The target is a DUF4145 domain-containing protein from Gammaproteobacteria. Its binding site is largely helical, with exposed hydrophobic side chains lying among polar and charged ones.

Target sequence: MVSYDNTSKILQGESDRGAVLIAAAMLELGLEKLLSAKMLPSTTTKDPVFDNNGALGTFSSKIEMSYRLGLITKKQKDMFNIFRKIRNDFAHSADNISLDHSKIKDRLLAAINGHKAKDAFFNELQKAAPKLGIDANSINNDSVSIRMLFELIFGLEVEFLDIALMGVVRVKEKVA

The starting design is a 77-residue minibinder with two helices and a C-terminal loop.

Starting sequence: MTIDEVIEEYKKALEENEKELKEKKKEYEDSLNTSGEEGVKKSRDDALRALFWVIVSEMTLKVLTRIRDEGDFDFLF

Predicted starting complex, target first:
């Protein structure tokens, strides 16, 4: 259950590419857990719906179905789809790309624009920053590194999926 | 796992995060006298990251307590 502590440490030690690939994998797993909790249980040990050739075998299909079943919000769906595209950029490029690359940075900032949980946590961070001797006015989207912003938001979203799992109400089996 | 067991795990996580914050705060304070610009920036970011996770732990505990006491799952969004 205390997965965010491990997430934070895992992401911090990685290159930008490593962090993006790992965060995307963690989000996909979180969505898979939500979907599995929502659907009738598989009769087999390995659920074929999540196989590579299954109906929910891709990150994209898990995002869409999670939204359509009411497990994530439209804002999460849109944000996760942008993250999926960023993950694809990092997975397909042989070059040393980074989160500071202007195209990638702009997509990330657009994906999190208006994110209420992000705003709430940044407000709390600003209030508490003086305890560290840090000027509260220096805490904003522009002064925090894009890598730190990425780690905070995606770590938070992975955590929210784990918490949301506790509230999932499974569909009812149709009985003849 | 029961909601009470989950709450207890998050209380432990909060204690660990508070300990991490104390360590990172000291590292940041020390870096102001001993490190170059890049080292100060790194230790500042580390301290802010540690503070963020303390805040997440605190808010998560409030949400979990509300779920336990009221059954309210609208907490995330």
């Amino acid at each position: 259950m205390v997965s965010y502590d491990n997430t934070s440490k895992i992401l911090q030690g990685e290159s930008d590419r490593g962090a993006v690939l790992i965060a995307a994998a963690m989000l996909e797993l979180g969505l898979e857990k939500l979907l599995s909790a929502k659907m009738l249980p598989s009769t087999t040990t390995k659920d074929p719906v999540f196989d590579n050739n299954g109906a929910l075998g891709t990150f994209s299909s898990k995002i869409e179905m999670s939204y359509r079943l009411g497990l994530i919000t439209k804002k999460q769906k849109d944000m996760f789809n942008i993250f999926r595209k960023i993950r694809n950029d990092f997975a397909h490029s042989a070059d040393n790309i980074s989160l500071d690359h202007s195209k990638i940075k702009d997509r990330l900032l657009a994906a999190i624009n208006g994110h209420k949980a992000k705003d709430a946590f940044f407000n709390e961070l600003q209030k508490a920053a003086p305890k560290l001797g840090i000027d509260a006015n220096s805490i904003n989207n522009d002064s925090v590194s894009i890598r730190m912003l990425f780690e905070l938001i995606f770590g938070l979203e992975v955590e929210f999926l784990d918490i949301a799992l506790m509230g999932v109400v499974r569909v009812k089996e149709k009985v003849a | 796992m029961t909601i009470d067991e989950v709450i207890e795990e998050y209380k432990k996580a909060l204690e660990e995060n508070e300990k991490e914050l104390k360590e990172k705060k000291k590292e940041y304070e020390d870096s102001l006298n001993t490190s170059g610009e890049e080292g100060v920036k790194k230790s500042r970011d580390d301290a802010l990251r540690a503070l963020f996770w303390v805040i997440v732990s605190e808010m998560t505990l409030k949400v979990l307590t509300r779920i336990r006491d009221e059954g309210d799952f609208d907490f995330l969004f």

All structures and outcomes here come from computation, not from experiment. Every edit is made in the binder, and each variant is built from and compared with the running best, initially the starting design.

## Variant 1: L21R, D45T

Can L21R with D45T be regarded as beneficial for engaging the target?

Result: No, the pair is predicted to be highly detrimental. In the starting design, binder Leu21 rests against target Leu132, and binder Asp45 against target Met148. The variant cannot be placed reliably, so its contacts are unknown. A charge beside Leu132 may be unfavorable, but neither edit is tested alone. Both are dropped.

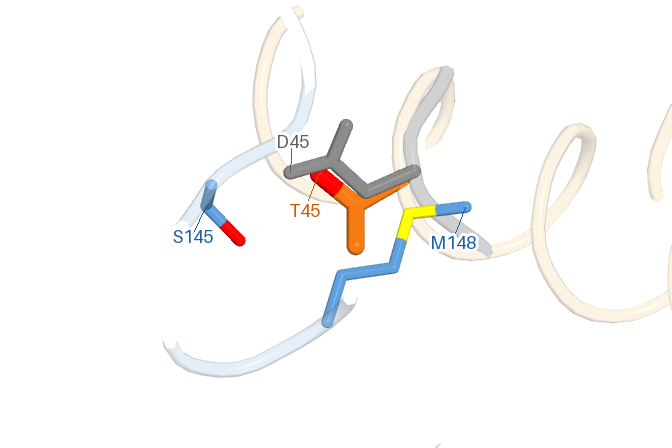
D45T is laid onto the starting pose near target Ser145 and Met148, with the old side chain gray, the new one orange and target residues blue. These views use one predicted model apiece and draw its polar contacts as dashes; the text counts only contacts that most of the models share.

## Variant 2: F52Y, V56I

Would F52Y with V56I be considered an affinity-maturing change?

Result: No, predicted affinity stays about flat. Binder Phe52 touches target Phe121, Leu152 and Leu156; tyrosine keeps Phe121 but turns toward Leu125, Val144 and Met148. The larger Ile56 retains valine's contact with target Phe121 and adds Tyr4 and Leu152. With some peripheral contacts lost, packing seems redistributed more than improved. Neither edit is kept.

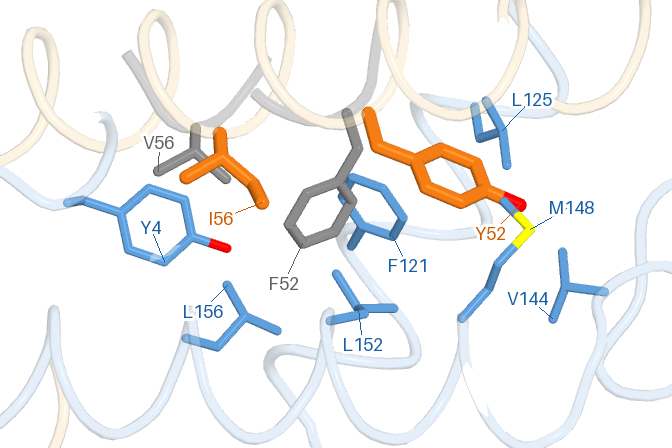
F52Y and V56I are shown among target Tyr4, Phe121, Leu125, Met148 and Leu152.

## Variant 3: Y10F, R49Y, I55V

What would you expect Y10F, R49Y and I55V to do to binding strength, if anything?

Result: Probably nothing, by the prediction. Lacking a hydroxyl, binder Phe10 loses the hydrogen bond to target Glu159 but still lies against it. Binder Tyr49 replaces arginine's salt bridge to target Glu151 with a hydrogen bond and adds packing against Met148. Val55 keeps isoleucine's target partners, Phe121, Glu124 and Leu125. The trades appear to balance, and the starting design stays.

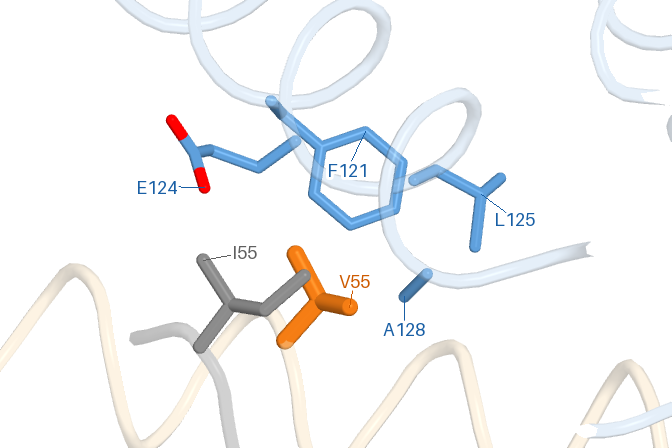
I55V is shown beside target Phe121, Glu124, Leu125 and Ala128.

## Variant 4: L21G, F77Y

Does L21G with F77Y sacrifice binding strength?

Result: Yes, a great deal of predicted strength is sacrificed. Glycine removes the side chain that meets target Leu132 and generally destabilizes helices. Tyrosine adds a hydroxyl to binder Phe77, which sits against target Thr73 and Phe160. Either could matter, but the modelled arrangement is too uncertain to supply new contacts. Both edits are discarded.

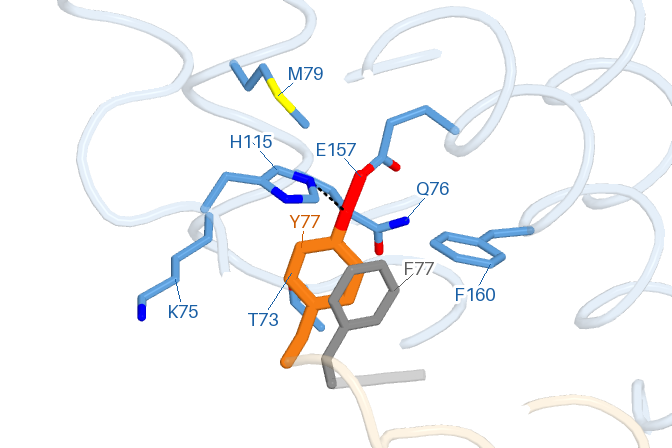
F77Y is shown near target Thr73, Gln76, Met79, His115 and Phe160.

## Variant 5: R49Y, F75L

Does the variant with R49Y and F75L gain or lose affinity?

Result: Neither; computed affinity is essentially unchanged. Binder Tyr49 again exchanges the salt bridge to target Glu151 for a hydrogen bond and contact with Met148. Binder Phe75 touches target Ile163, whereas leucine finds no lasting partner, suggesting that this contact is dispensable. The starting design remains the running best.

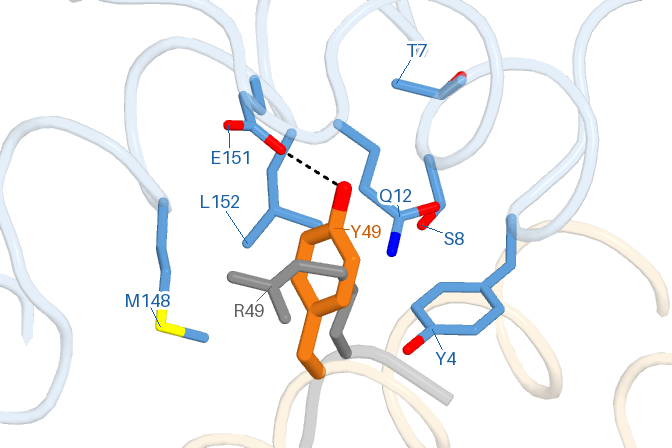
R49Y is shown near target Gln12, Met148, Glu151 and Leu152.

## Variant 6: Y10F, R49Y, W53R

Can Y10F, R49Y and W53R be regarded as beneficial for engaging the target?

Result: Yes, together they are predicted to be highly beneficial. Binder Trp53 lies against target Tyr4, Ser8 and Gly155. Arginine keeps its hydrogen bond to Ser8 and stretches along target Tyr4, Asp5 and Lys9, a patch that may prefer a more polar side chain. Binder Tyr49 trades the salt bridge to target Glu151 for a hydrogen bond and meets Gln12 and Met148. Binder Phe10 gives up the hydrogen bond to target Glu159 and reaches Met1 and Ser3, while the unedited binder Phe52 packs more broadly.

W53R is the only previously untried edit, but its effect may depend on its companions. All three enter the new running best.

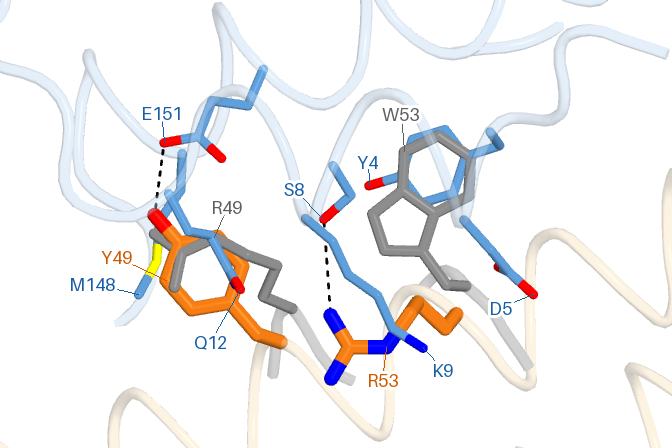
W53R and R49Y are shown with target Tyr4, Asp5, Ser8, Lys9, Gln12, Met148 and Glu151.

## Variant 7: S57K, F73W

Would S57K with F73W be considered an affinity-maturing change?

Result: Yes, it matures predicted affinity. Binder Ser57 only grazes target Asp5, whereas the longer, positive lysine forms a salt bridge with it. Binder Trp73 keeps phenylalanine's contacts with target Met166 and Gly167 but not Ala164. The salt bridge is a plausible contributor, though the edits are not separated. Both are carried forward in the running best.

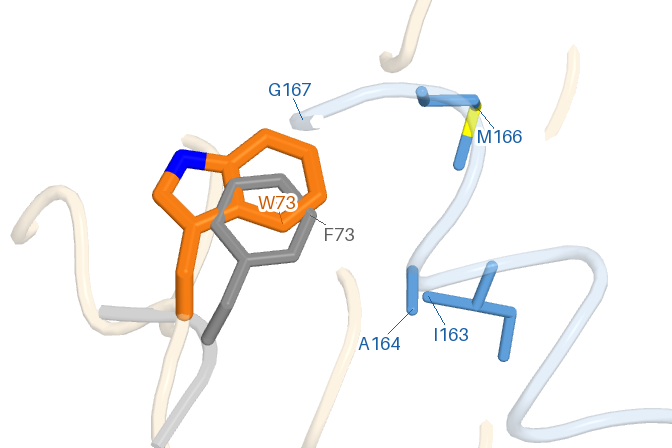
F73W is shown beside target Ile163, Ala164, Met166 and Gly167.

## Variant 8: Y28W, I55V

What, if anything, should Y28W and I55V do to binding strength?

Result: Probably nothing, as modelled. Binder Tyr28 hardly reaches the target. Tryptophan settles against target Ile134, but binder Arg44 and Leu48 lose contact with that same residue, perhaps cancelling any gain. Val55 again preserves isoleucine's partners. Neither edit is adopted.

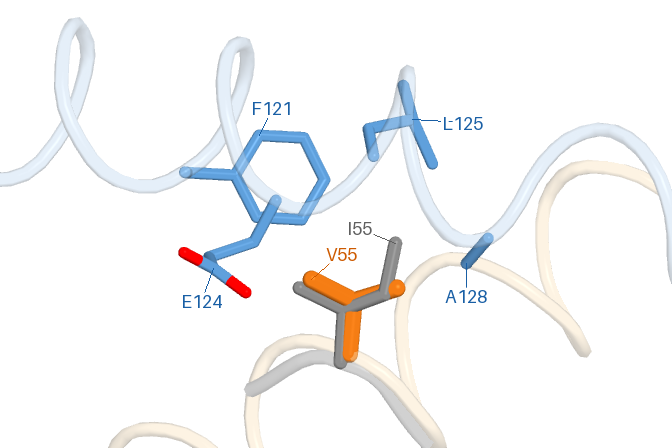
I55V is shown with target Phe121, Glu124, Leu125 and Ala128.

## Variant 9: V56M, M59W, F75R

Do V56M, M59W and F75R sacrifice binding strength?

Result: Yes, predicted strength falls sharply. Binder Met56 loses valine's contact with target Tyr4, and binder Trp59 swaps target Ala120 for Ala117; both still touch Phe121. Binder Arg75 abandons the ring's packing against target Phe160, Ile163 and Ala164. Since leucine also disengages here without evident cost, the added charge or crowding around Phe121 seems a likelier cause than that loss alone. All three edits are dropped.

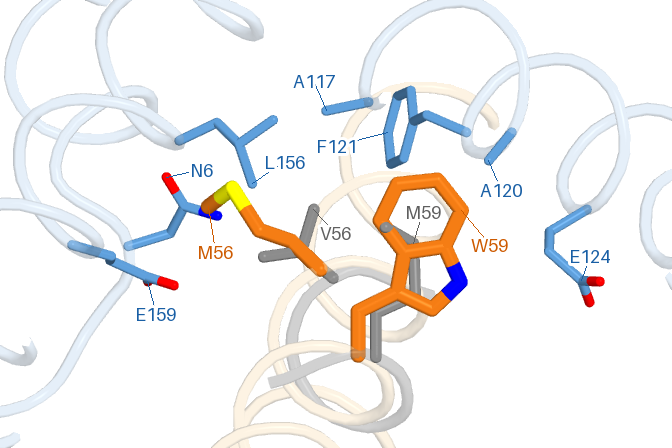
V56M and M59W are shown near target Ala117, Ala120, Phe121 and Leu156.

## Variant 10: D45L, V63L, F75L

Does the variant with D45L, V63L and F75L gain or lose affinity?

Result: Neither; predicted affinity is about the same. Binder Leu45 touches target Met148, as aspartate does. Binder Val63 has no stable target partner, and leucine merely brushes target Phe160. Binder Leu75 lets go of target Phe160, Ile163 and Ala164, but its neighbor Leu76 picks up the latter two, possibly compensating. The running best stands.

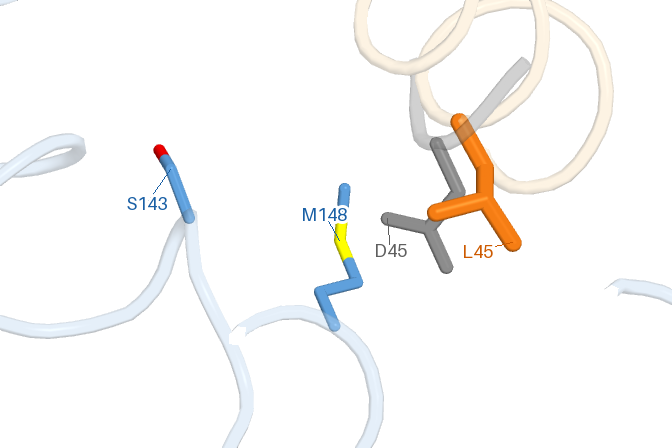
D45L is shown beside target Ser143 and Met148.

## Variant 11: R53Y, T60R, F77E

Can R53Y, T60R and F77E be regarded as beneficial for engaging the target?

Result: No, they are predicted to be strongly detrimental. The binder shifts, and its Tyr53 loses arginine's contacts with target Tyr4, Asp5 and Lys9 while hydrogen bonding to Glu151. Binder Arg60 turns threonine's hydrogen bond with target Glu159 into a salt bridge. Binder Glu77 has only a backbone hydrogen bond to target Lys116, where phenylalanine packs against Lys116, Ala117 and Phe160. Lost aromatic packing or the bulk of Arg60 may outweigh the new bonds. None is kept.

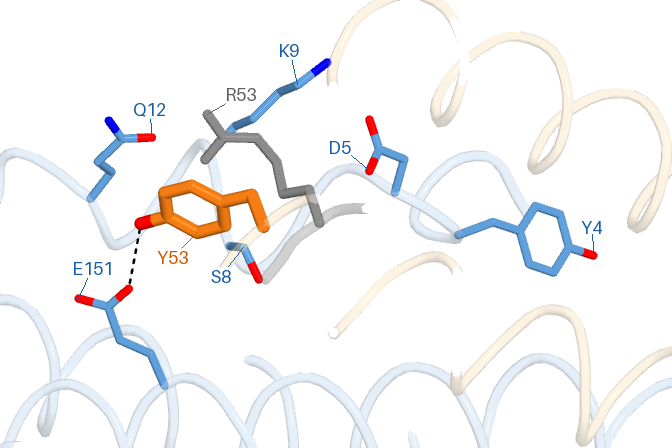
R53Y is shown with target Tyr4, Asp5, Ser8, Lys9, Gln12 and Glu151.

## Variant 12: K25E, L64F, F77V

Would K25E, L64F and F77V be considered affinity-maturing changes?

Result: No, they severely erode computed affinity. Binder Lys25 leans on target Leu132, which glutamate scarcely reaches. Binder Phe64 keeps leucine's contact with target Ile163 and adds Met1 and Met166. Binder Val77 loses the ring's packing and makes just a backbone hydrogen bond to target Lys116. This again hints that Phe77 matters, although the other edits may share the blame. All are discarded.

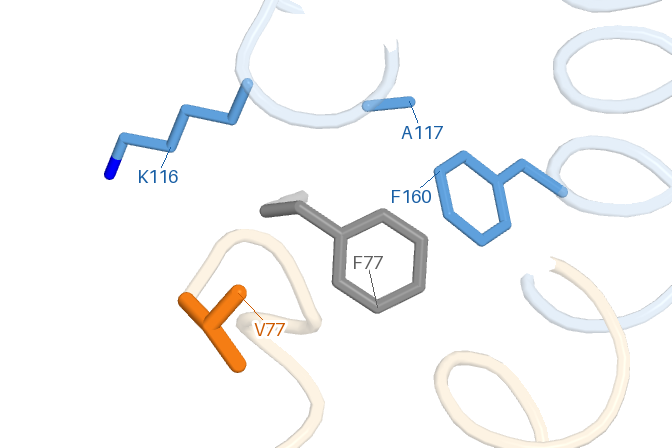
F77V is shown beside target Lys116, Ala117 and Phe160.

## Variant 13: I3M, L51Y, F52W

How would you expect I3M, L51Y and F52W to affect binding strength, if at all?

Result: They probably weaken it, according to the prediction. Binder Met3 preserves isoleucine's contact with target Met166. Binder Tyr51 gains a hydrogen bond to target Glu124 but loses leucine's contacts with Leu125 and Ala129. Binder Trp52 reaches target Glu124 while giving up Leu125, Val144 and Met148. The bulkier pair seems to fit this hydrophobic patch less well, and the running best is retained.

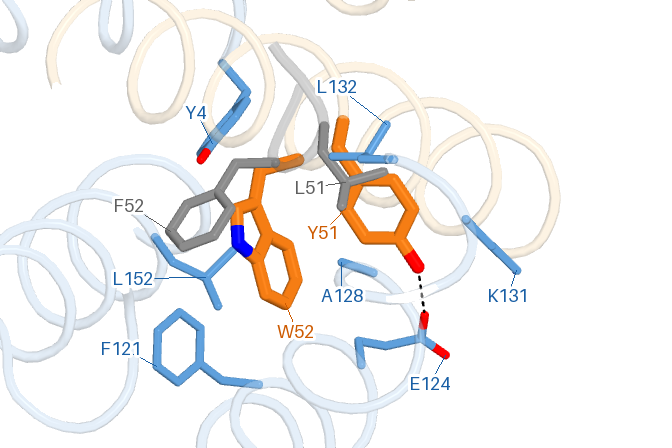
F52W and L51Y are shown among target Phe121, Glu124, Ala128, Leu132 and Leu152.

## Variant 14: D45L, I55V

Does D45L with I55V sacrifice binding strength?

Result: No, modelled strength is roughly preserved. Binder Leu45 still meets target Met148, and binder Val55 still meets target Phe121, Glu124 and Leu125. Unchanged partners fit the flat outcome, and neither edit is carried forward.

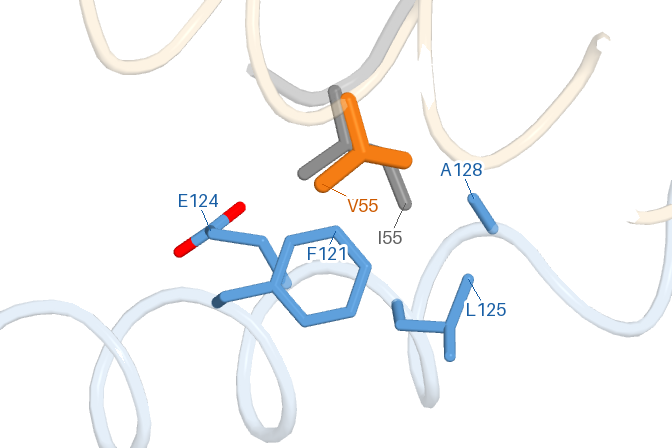
I55V is shown near target Phe121, Glu124, Leu125 and Ala128.

## Variant 15: Y28W, R53Y, E70D

Does the variant with Y28W, R53Y and E70D gain or lose affinity?

Result: Neither; predicted affinity hardly moves. Binder Trp28 firms up glancing contacts with target Leu132 and Ile134, while binder position 70 stays unengaged. Binder Tyr53 now retains arginine's packing against target Tyr4, Asp5, Ser8 and Lys9 and its hydrogen bond to Gln12, though not the one to Ser8. A positive charge therefore seems unnecessary here, and the loss in variant 11 more likely involves T60R or F77E. The edits are not adopted.

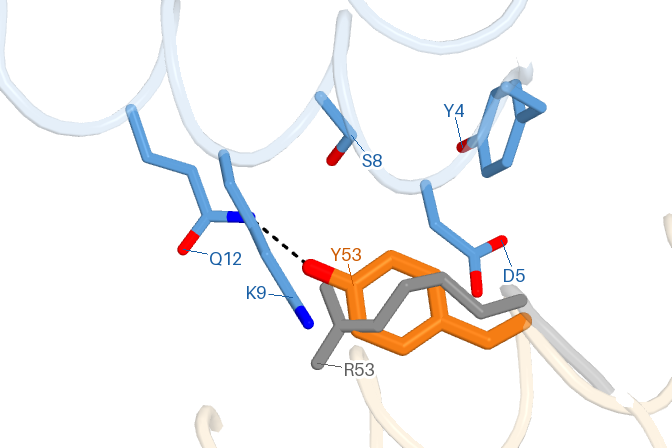
R53Y is shown beside target Tyr4, Asp5, Ser8, Lys9 and Gln12.

## What the target wants

The best design overall is variant 7, which carries Y10F, R49Y, W53R, S57K and F73W and is predicted to bind far better than the start.

Final sequence: MTIDEVIEEFKKALEENEKELKEKKKEYEDSLNTSGEEGVKKSRDDALYALFRVIVKEMTLKVLTRIRDEGDWDFLF

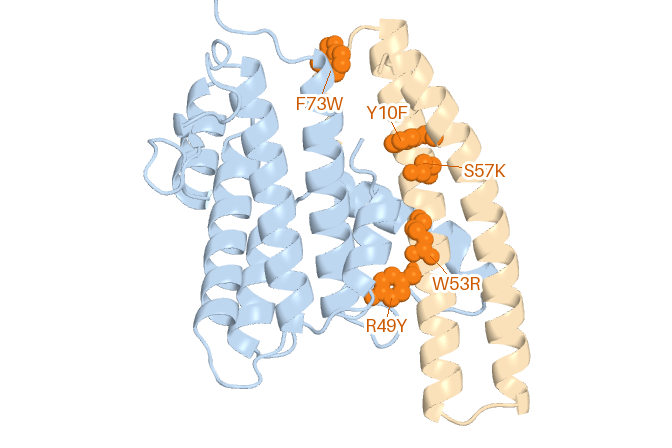
The whole final complex is shown with the target pale blue, the binder pale orange and side chains that differ from the start as orange spheres.

The predictions favor a hydrophobic center, with binder Leu48, Leu51, Phe52, Ile55, Val56 and Met59 covering the surface around target Phe121, Leu125 and Met148. On either side, they favor keeping binder Leu21 against target Leu132 and binder Phe77 against target Phe160.

Along the polar edge, they favor side chains that both pack and make polar bonds: binder Tyr49 at target Glu151, and arginine or tyrosine at binder position 53 near target Ser8 and Gln12. Binder Lys57 supplies a countercharge for target Asp5, while binder Phe10 and Trp73 lay rings against target Met1 and Met166, respectively. Binder Trp28, Leu45, Val55 and Leu75 appear tolerated without benefit.

The predictions disfavor combinations that replace binder Leu21 or Phe77, enlarge positions 51 and 52 together, or add bulk at 56 and 59 alongside a charge at 75. Because every variant combines edits, these preferences for individual positions remain inferences.